The target is a DUF551 domain-containing protein from Paenibacillus: MNWVNIRDIYPDRWVLVEALAAHSNNHIRTIEEMSIVSEYDNPKNAWASYKKLHLSEPTRELYVFYTGNEFIEVIEQPFTGIRGLQ

The starting design is a 65-residue minibinder: NLFEEVEKIRKEMKEGKFEKVSPGTLNILREFFKKLKKFSEEEYKKKEKLAKEYIEVIKEIKEEQ

The predicted pose of the binder on its target:
């Protein structure tokens, strides 16, 4: 699924997704395709689910996004970098 | 005070207190901090419980690295 489709199905939700197609350029990872693992209405359950799966399956490329955002972007640069707290 | 908590977290992020996290955890920190920042800029009475949940997660991440 792409982001537009996910926002249509899961409005105003935190979604735990797995990247299916993605690429990186200049510390920005662009997620082109992803699958829905789970969806939540609160941050604690989203984090708990991510943490559980990341610990048990560390090779899965998992992210948490809020579907109220029109665009998504994964920034790979630490917070001490120029883009860290933009 | 929510404003004070947000500013403390921002300073900790700039000081490198979260530099050893996985890419997925780094993503979660950015997404949750964006929500916290928005709450601190708006009247947040209805959202106070939710703001506390974001703060709790960010603090847990700091303690677990």
């Amino acid at each position: 699924m792409n982001w537009v489709n996910i926002r249509d199905i899961y409005p105003d939700r935190w979604v735990l997704v797995e990247a299916l197609a993605a690429h990186s350029n200049n510390h920005i990872r662009t997620i082109e395709e992803m699958s829905i693992v789970s969806e939540y209405d609160n941050p604690k359950n989203a984090w708990a689910s991510y943490k559980k799966l990341h610990l048990s399956e560390p090779t899965r490329e998992l992210y948490v996004f809020y579907t109220g955002n029109e665009f998504i972007e994964v920034i790979e640069q630490p917070f001490t970098g120029i883009r860290g707290l933009q | 005070n929510l404003f004070e908590e947000v500013e403390k977290i921002r300073k900790e992020m700039k000081e490198g207190k979260f530099e050893k996290v996985s890419p997925g955890t780094l993503n979660i920190l950015r997404e949750f901090f964006k929500k916290l920042k928005k709450f601190s800029e708006e009247e947040y009475k209805k959202k106070e419980k939710l703001a506390k949940e974001y703060i709790e997660v960010i603090k847990e991440i700091k303690e677990e690295q």

The binder's second helix lies across target W14, W47, Y50, Y63, V64 and F79, a largely aromatic surface. Its third helix meets target W14, P43, W47 and the positively charged K44 and K51. All structures and binding effects described here come from computation, not from experiments. Each candidate is compared with the reference, the best design so far, which at first is the starting design.

## Candidate 1: V57W

What does V57W do in the binder's third helix? Predicted binding is essentially unchanged, so valine stays. Tryptophan keeps valine's contacts with target K44 and W47 and adds P43, but the binder shifts and loses hydrogen bonds to target Y50. Gains and losses may cancel.

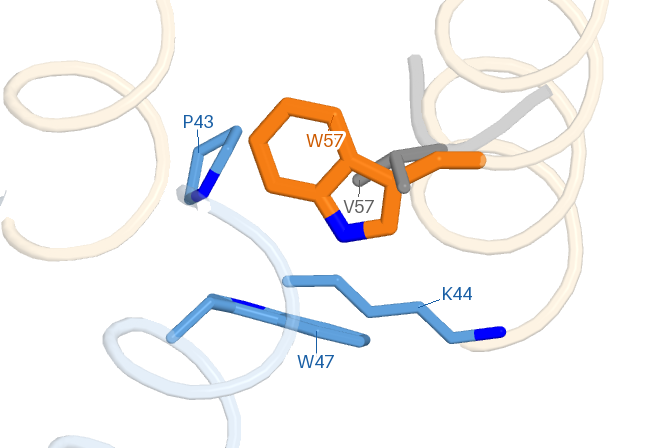
V57W by target P43, K44 and W47 (blue), with the old side chain gray, the new one orange and the old binder overlaid on the new pose. Dashes in these pictures mark polar contacts in a single prediction; the text counts only contacts that most of the models share.

## Candidate 2: Y54M

How does Y54M, in the same helix, fare? It is predicted to bind far more tightly and becomes the reference. Tyrosine hydrogen-bonds to target W14 and rests against W14 and P43, whereas methionine makes no lasting contact. The flexible side chain may let neighbours settle better: binder E31 gains a hydrogen bond to the backbone of target Y66.

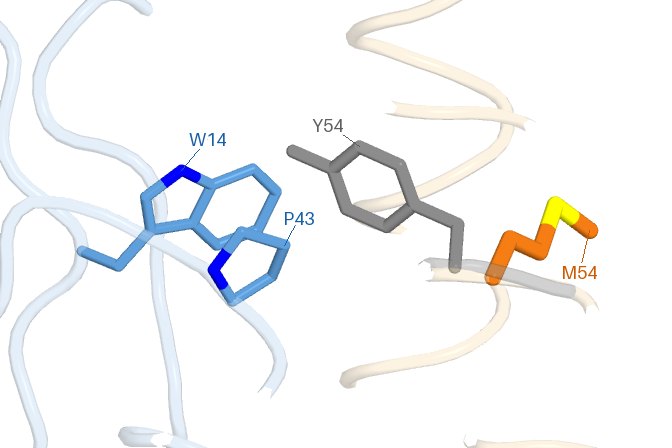
Y54M beside target W14 and P43.

## Candidate 3: T25Y

What follows from T25Y in the second helix? Predicted binding stays about the same, and threonine is kept. Tyrosine extends the contact from target W47 to Y50 and H54, but binder S22 loses H54, suggesting an even trade.

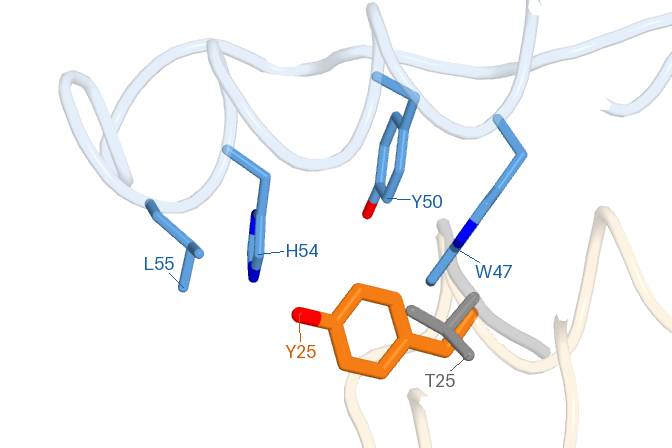
T25Y with target W47, Y50, H54 and L55.

## Candidate 4: K35L

What if K35L removes a charge from the second helix? Predicted binding is improved, and the edit is carried forward. Leucine gives up lysine's packing and hydrogen bond with target Y66 but stays against W14, whose ring probably suits a nonpolar neighbour. Binder R30 also gains a salt bridge to target E73.

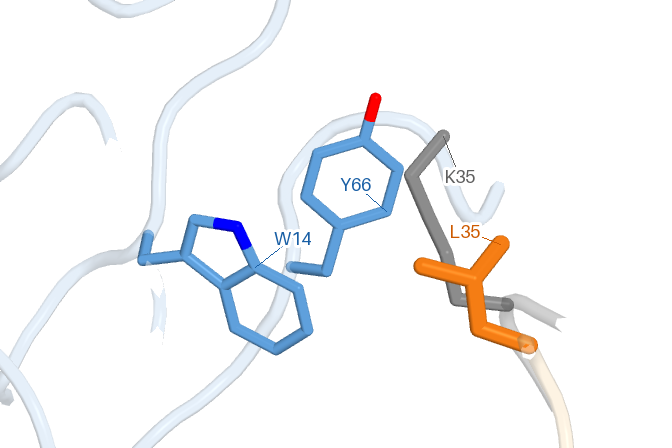
K35L beside target W14 and Y66.

## Candidate 5: K37E

How does the second helix take a charge reversal, K37E? The candidate is predicted to bind more weakly and is set aside. Lysine only grazes target Q86, and glutamate has no steady partner. The effect may be indirect, as binder R30 loses its salt bridge to target E73.

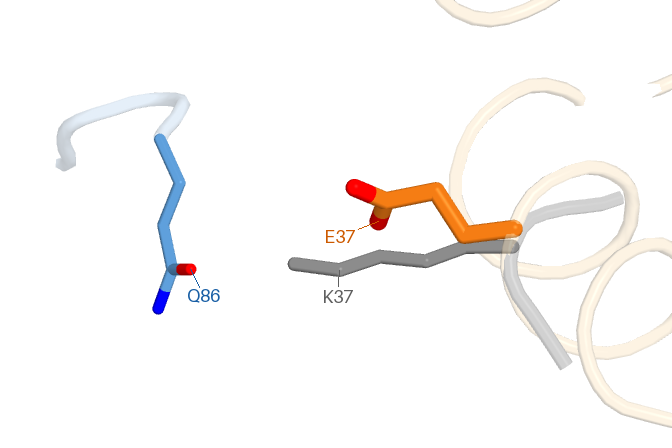
K37E near target Q86.

## Candidate 6: I28L

Does I28L, which moves a side-chain branch in the second helix, matter? Predicted binding is reduced, so isoleucine remains. Leucine keeps target W47 and V64 but exchanges Y50 for W14, while binder N27 loses its hydrogen bond to target V64. Shape seems to count here as well as hydrophobicity.

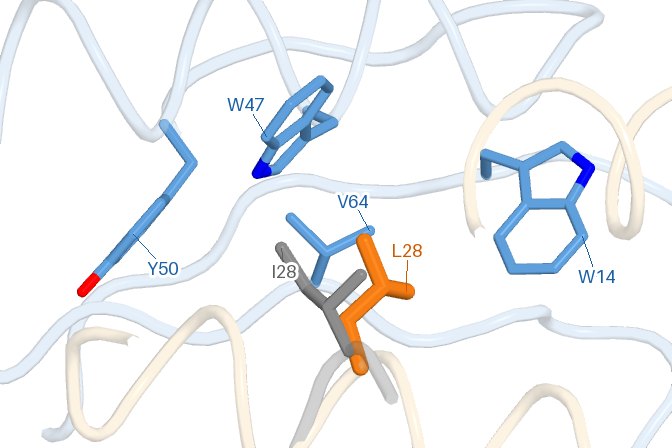
I28L among target W14, W47, Y50 and V64.

## Candidate 7: N27R

What happens next door with N27R? Predicted binding is greatly reduced, and the reference stands. Asparagine lies against target Y63 and F65 and hydrogen-bonds to the V64 backbone. Arginine may be too long for this spot, but no reliable bound arrangement emerges to show its contacts.

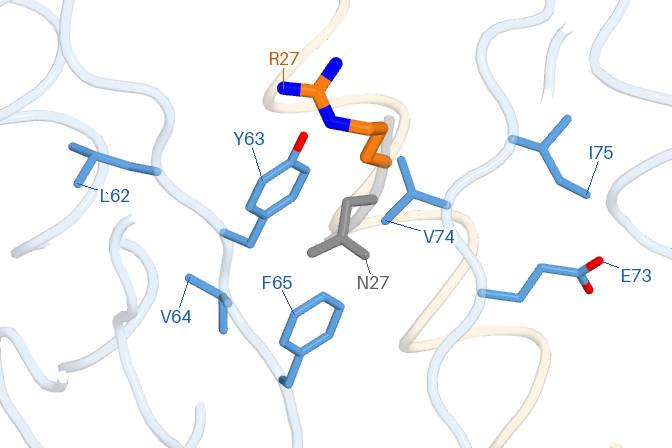
N27R with target L62, Y63, V64, F65, E73, V74 and I75.

## Candidate 8: N27L

And N27L, closer to asparagine in size? This candidate is predicted to bind much more weakly and is dropped. Leucine touches target Y63 and V74, but its side chain cannot hydrogen-bond to V64. Nonpolar packing apparently cannot replace that bond.

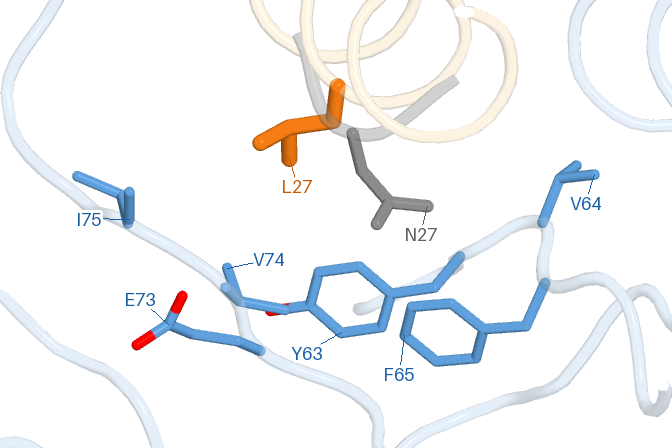
N27L with target Y63, V64, F65, E73, V74 and I75.

## Candidate 9: K37E and A51V

What comes of pairing K37E with A51V in the third helix? The pair is predicted to bind more tightly, and both edits enter the reference. Neither new residue steadily contacts the target, yet binder M13 and L29 now meet target F79, and binder R30 hydrogen-bonds to the backbone of target Q77. Since K37E alone reduces predicted binding, A51V appears responsible, perhaps by adjusting packing within the binder.

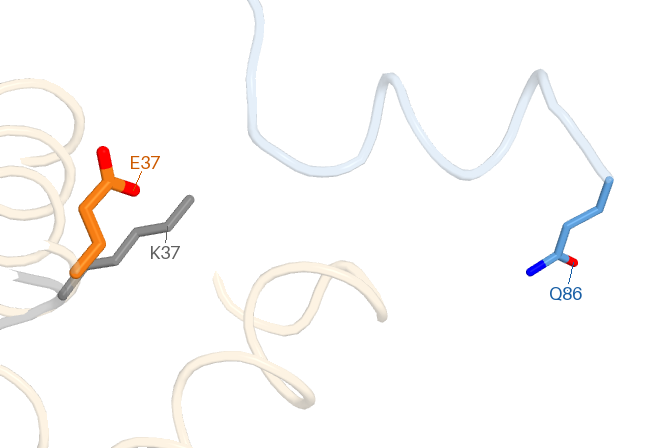
K37E, one edit of the pair, near target Q86.

## Candidate 10: E19H and E60W

How do E19H in a loop and E60W in the third helix fare together? Predicted binding is sharply reduced, and neither is kept. Histidine loses glutamate's contact with target T80. Tryptophan lies against target K44, W47 and A48 but forfeits the salt bridge to K51. Either loss could matter, and their effects cannot be separated.

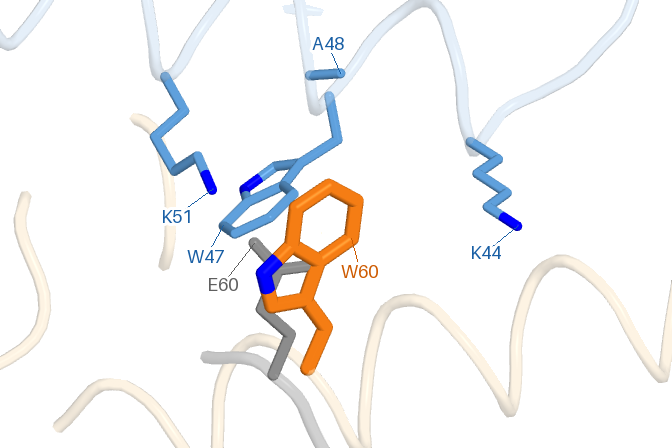
E60W beside target K44, W47, A48 and K51.

## Candidate 11: N27M

What does a flexible side chain, through N27M, do in the second helix? The design is predicted to bind far more weakly, so asparagine stays. Like leucine, methionine meets target Y63 and V74 without bonding to the V64 backbone. All three replacements point to a need for a compact polar group.

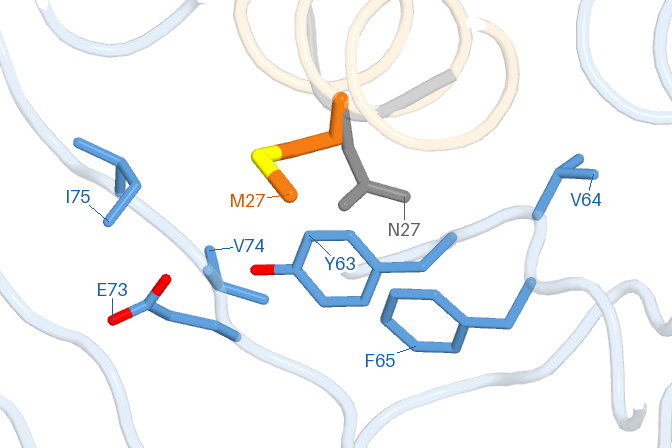
N27M with target Y63, V64, F65, E73, V74 and I75.

## Candidate 12: K34N

What is the effect of K34N, further along that helix? Predicted binding is reduced, and lysine is retained. It only brushes target N69 and F71, while asparagine makes no stable contact. The contacts do not explain this result.

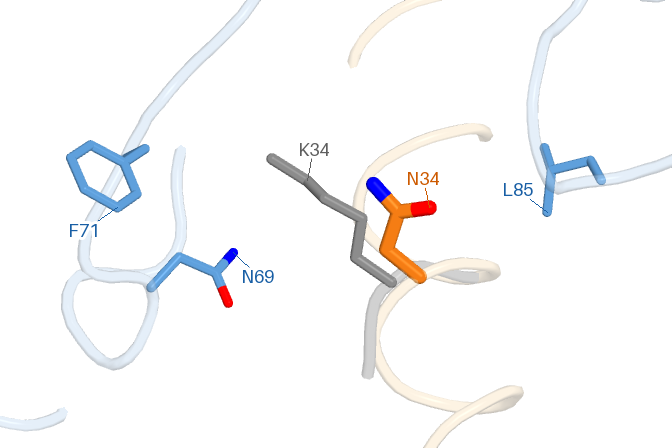
K34N near target N69, F71 and L85.

## Candidate 13: G24L

What if G24L adds a side chain early in the second helix? The candidate is predicted to bind more weakly and is not kept. Glycine sits at the fringe of target Y50, L62 and Y63. Leucine reaches target H54 and Y63, but binder S22 and N27 lose their respective contacts with those residues, which suggests crowding.

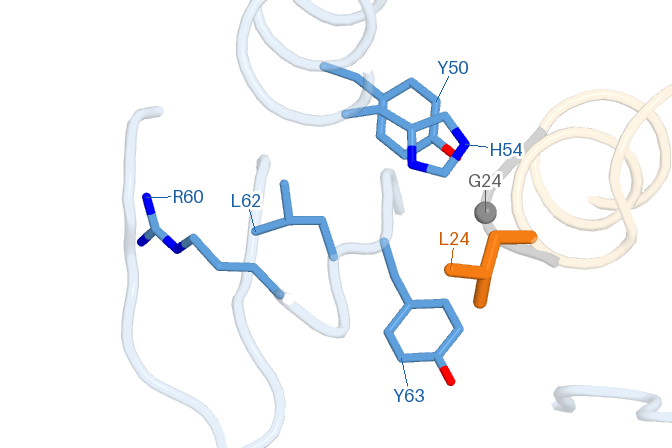
G24L among target Y50, H54, R60, L62 and Y63.

## Candidate 14: F32R

How does F32R, midway along the second helix, perform? Predicted binding is greatly reduced, leaving the reference as it is. Phenylalanine covers target W14 and P43, whereas the arginine variant cannot be placed reliably. Burying a charge on that nonpolar patch is probably costly.

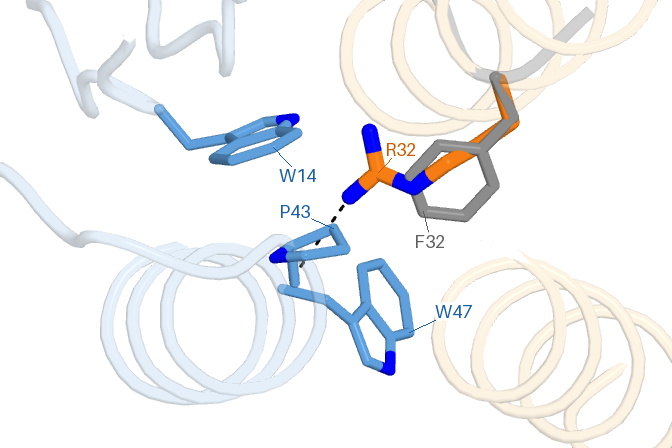
F32R with target W14, P43 and W47.

## Candidate 15: T25W

What does T25W bring to the second helix? It is predicted to bind much more weakly, so threonine remains. Tryptophan leaves target W47 for Y50, and binder S22 loses both target Y50 and H54. Because tyrosine is tolerated in an earlier reference, the larger double ring may exceed the available room.

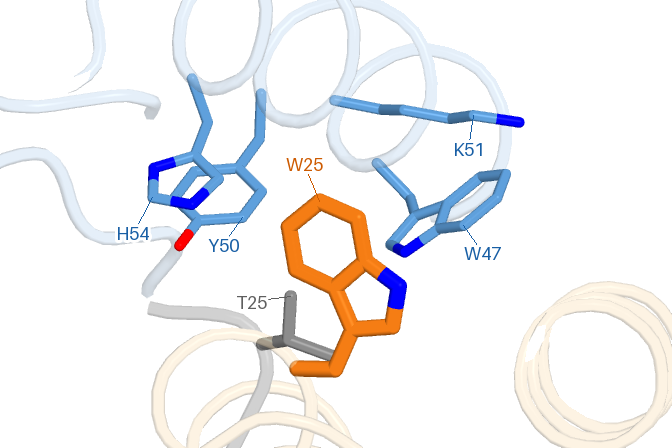
T25W beside target W47, Y50, K51 and H54.

## Candidate 16: E31N

What happens when E31N puts a shorter, neutral residue in the second helix? Predicted binding is reduced, and glutamate stays. Both residues touch target F65, but asparagine trades hydrogen bonds with target N69 and the Y66 backbone for one to the E73 backbone, and the binder shifts. Glutamate's reach and charge may help hold it in position.

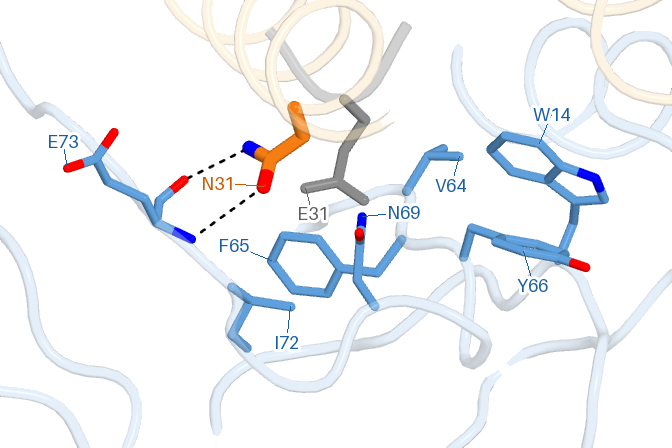
E31N with target W14, V64, F65, Y66, N69, I72 and E73.

## The resulting design

The best design overall is candidate 9, which carries K35L, K37E, A51V and Y54M and is predicted to bind far more tightly than the start.

Its sequence is: NLFEEVEKIRKEMKEGKFEKVSPGTLNILREFFKLLEKFSEEEYKKKEKLVKEMIEVIKEIKEEQ

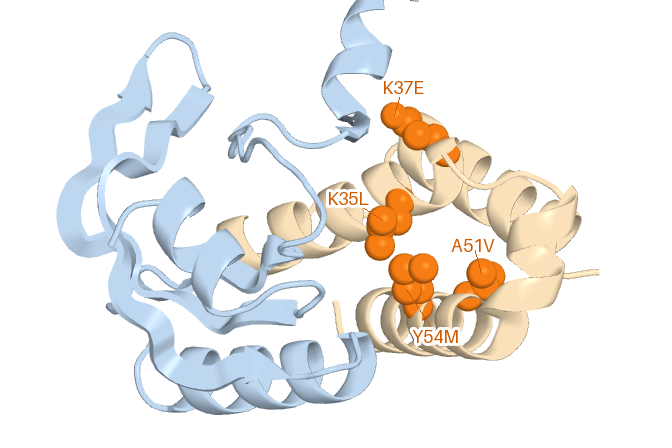
The final complex, with the target pale blue, the binder pale orange and side chains that differ from the start as orange spheres.

The predictions favor a second helix that combines nonpolar packing with well-placed hydrogen bonds. Binder I28 fits against target W47 and V64, binder F32 and L35 cover target W14, and binder L26 and L29 meet target F79. Compact N27 and the longer R30 and E31 of the binder bond to the target backbone at V64, Q77 and Y66, respectively.

In the third helix, they favor flexible methionine at 54 near target P43 and, apparently indirectly, valine at 51. Binder V57 and I61 rest on target W47, while acidic E56, E60 and E64 pair with the target's K44 and K51.

In the binder, the predictions argue against replacing N27, rebranching I28, shortening E31 or K34, charging position 32, or placing leucine at 24 or tryptophan at 25. Extra bulk at the interface brings no predicted gain in these candidates, so fit appears to matter more than size.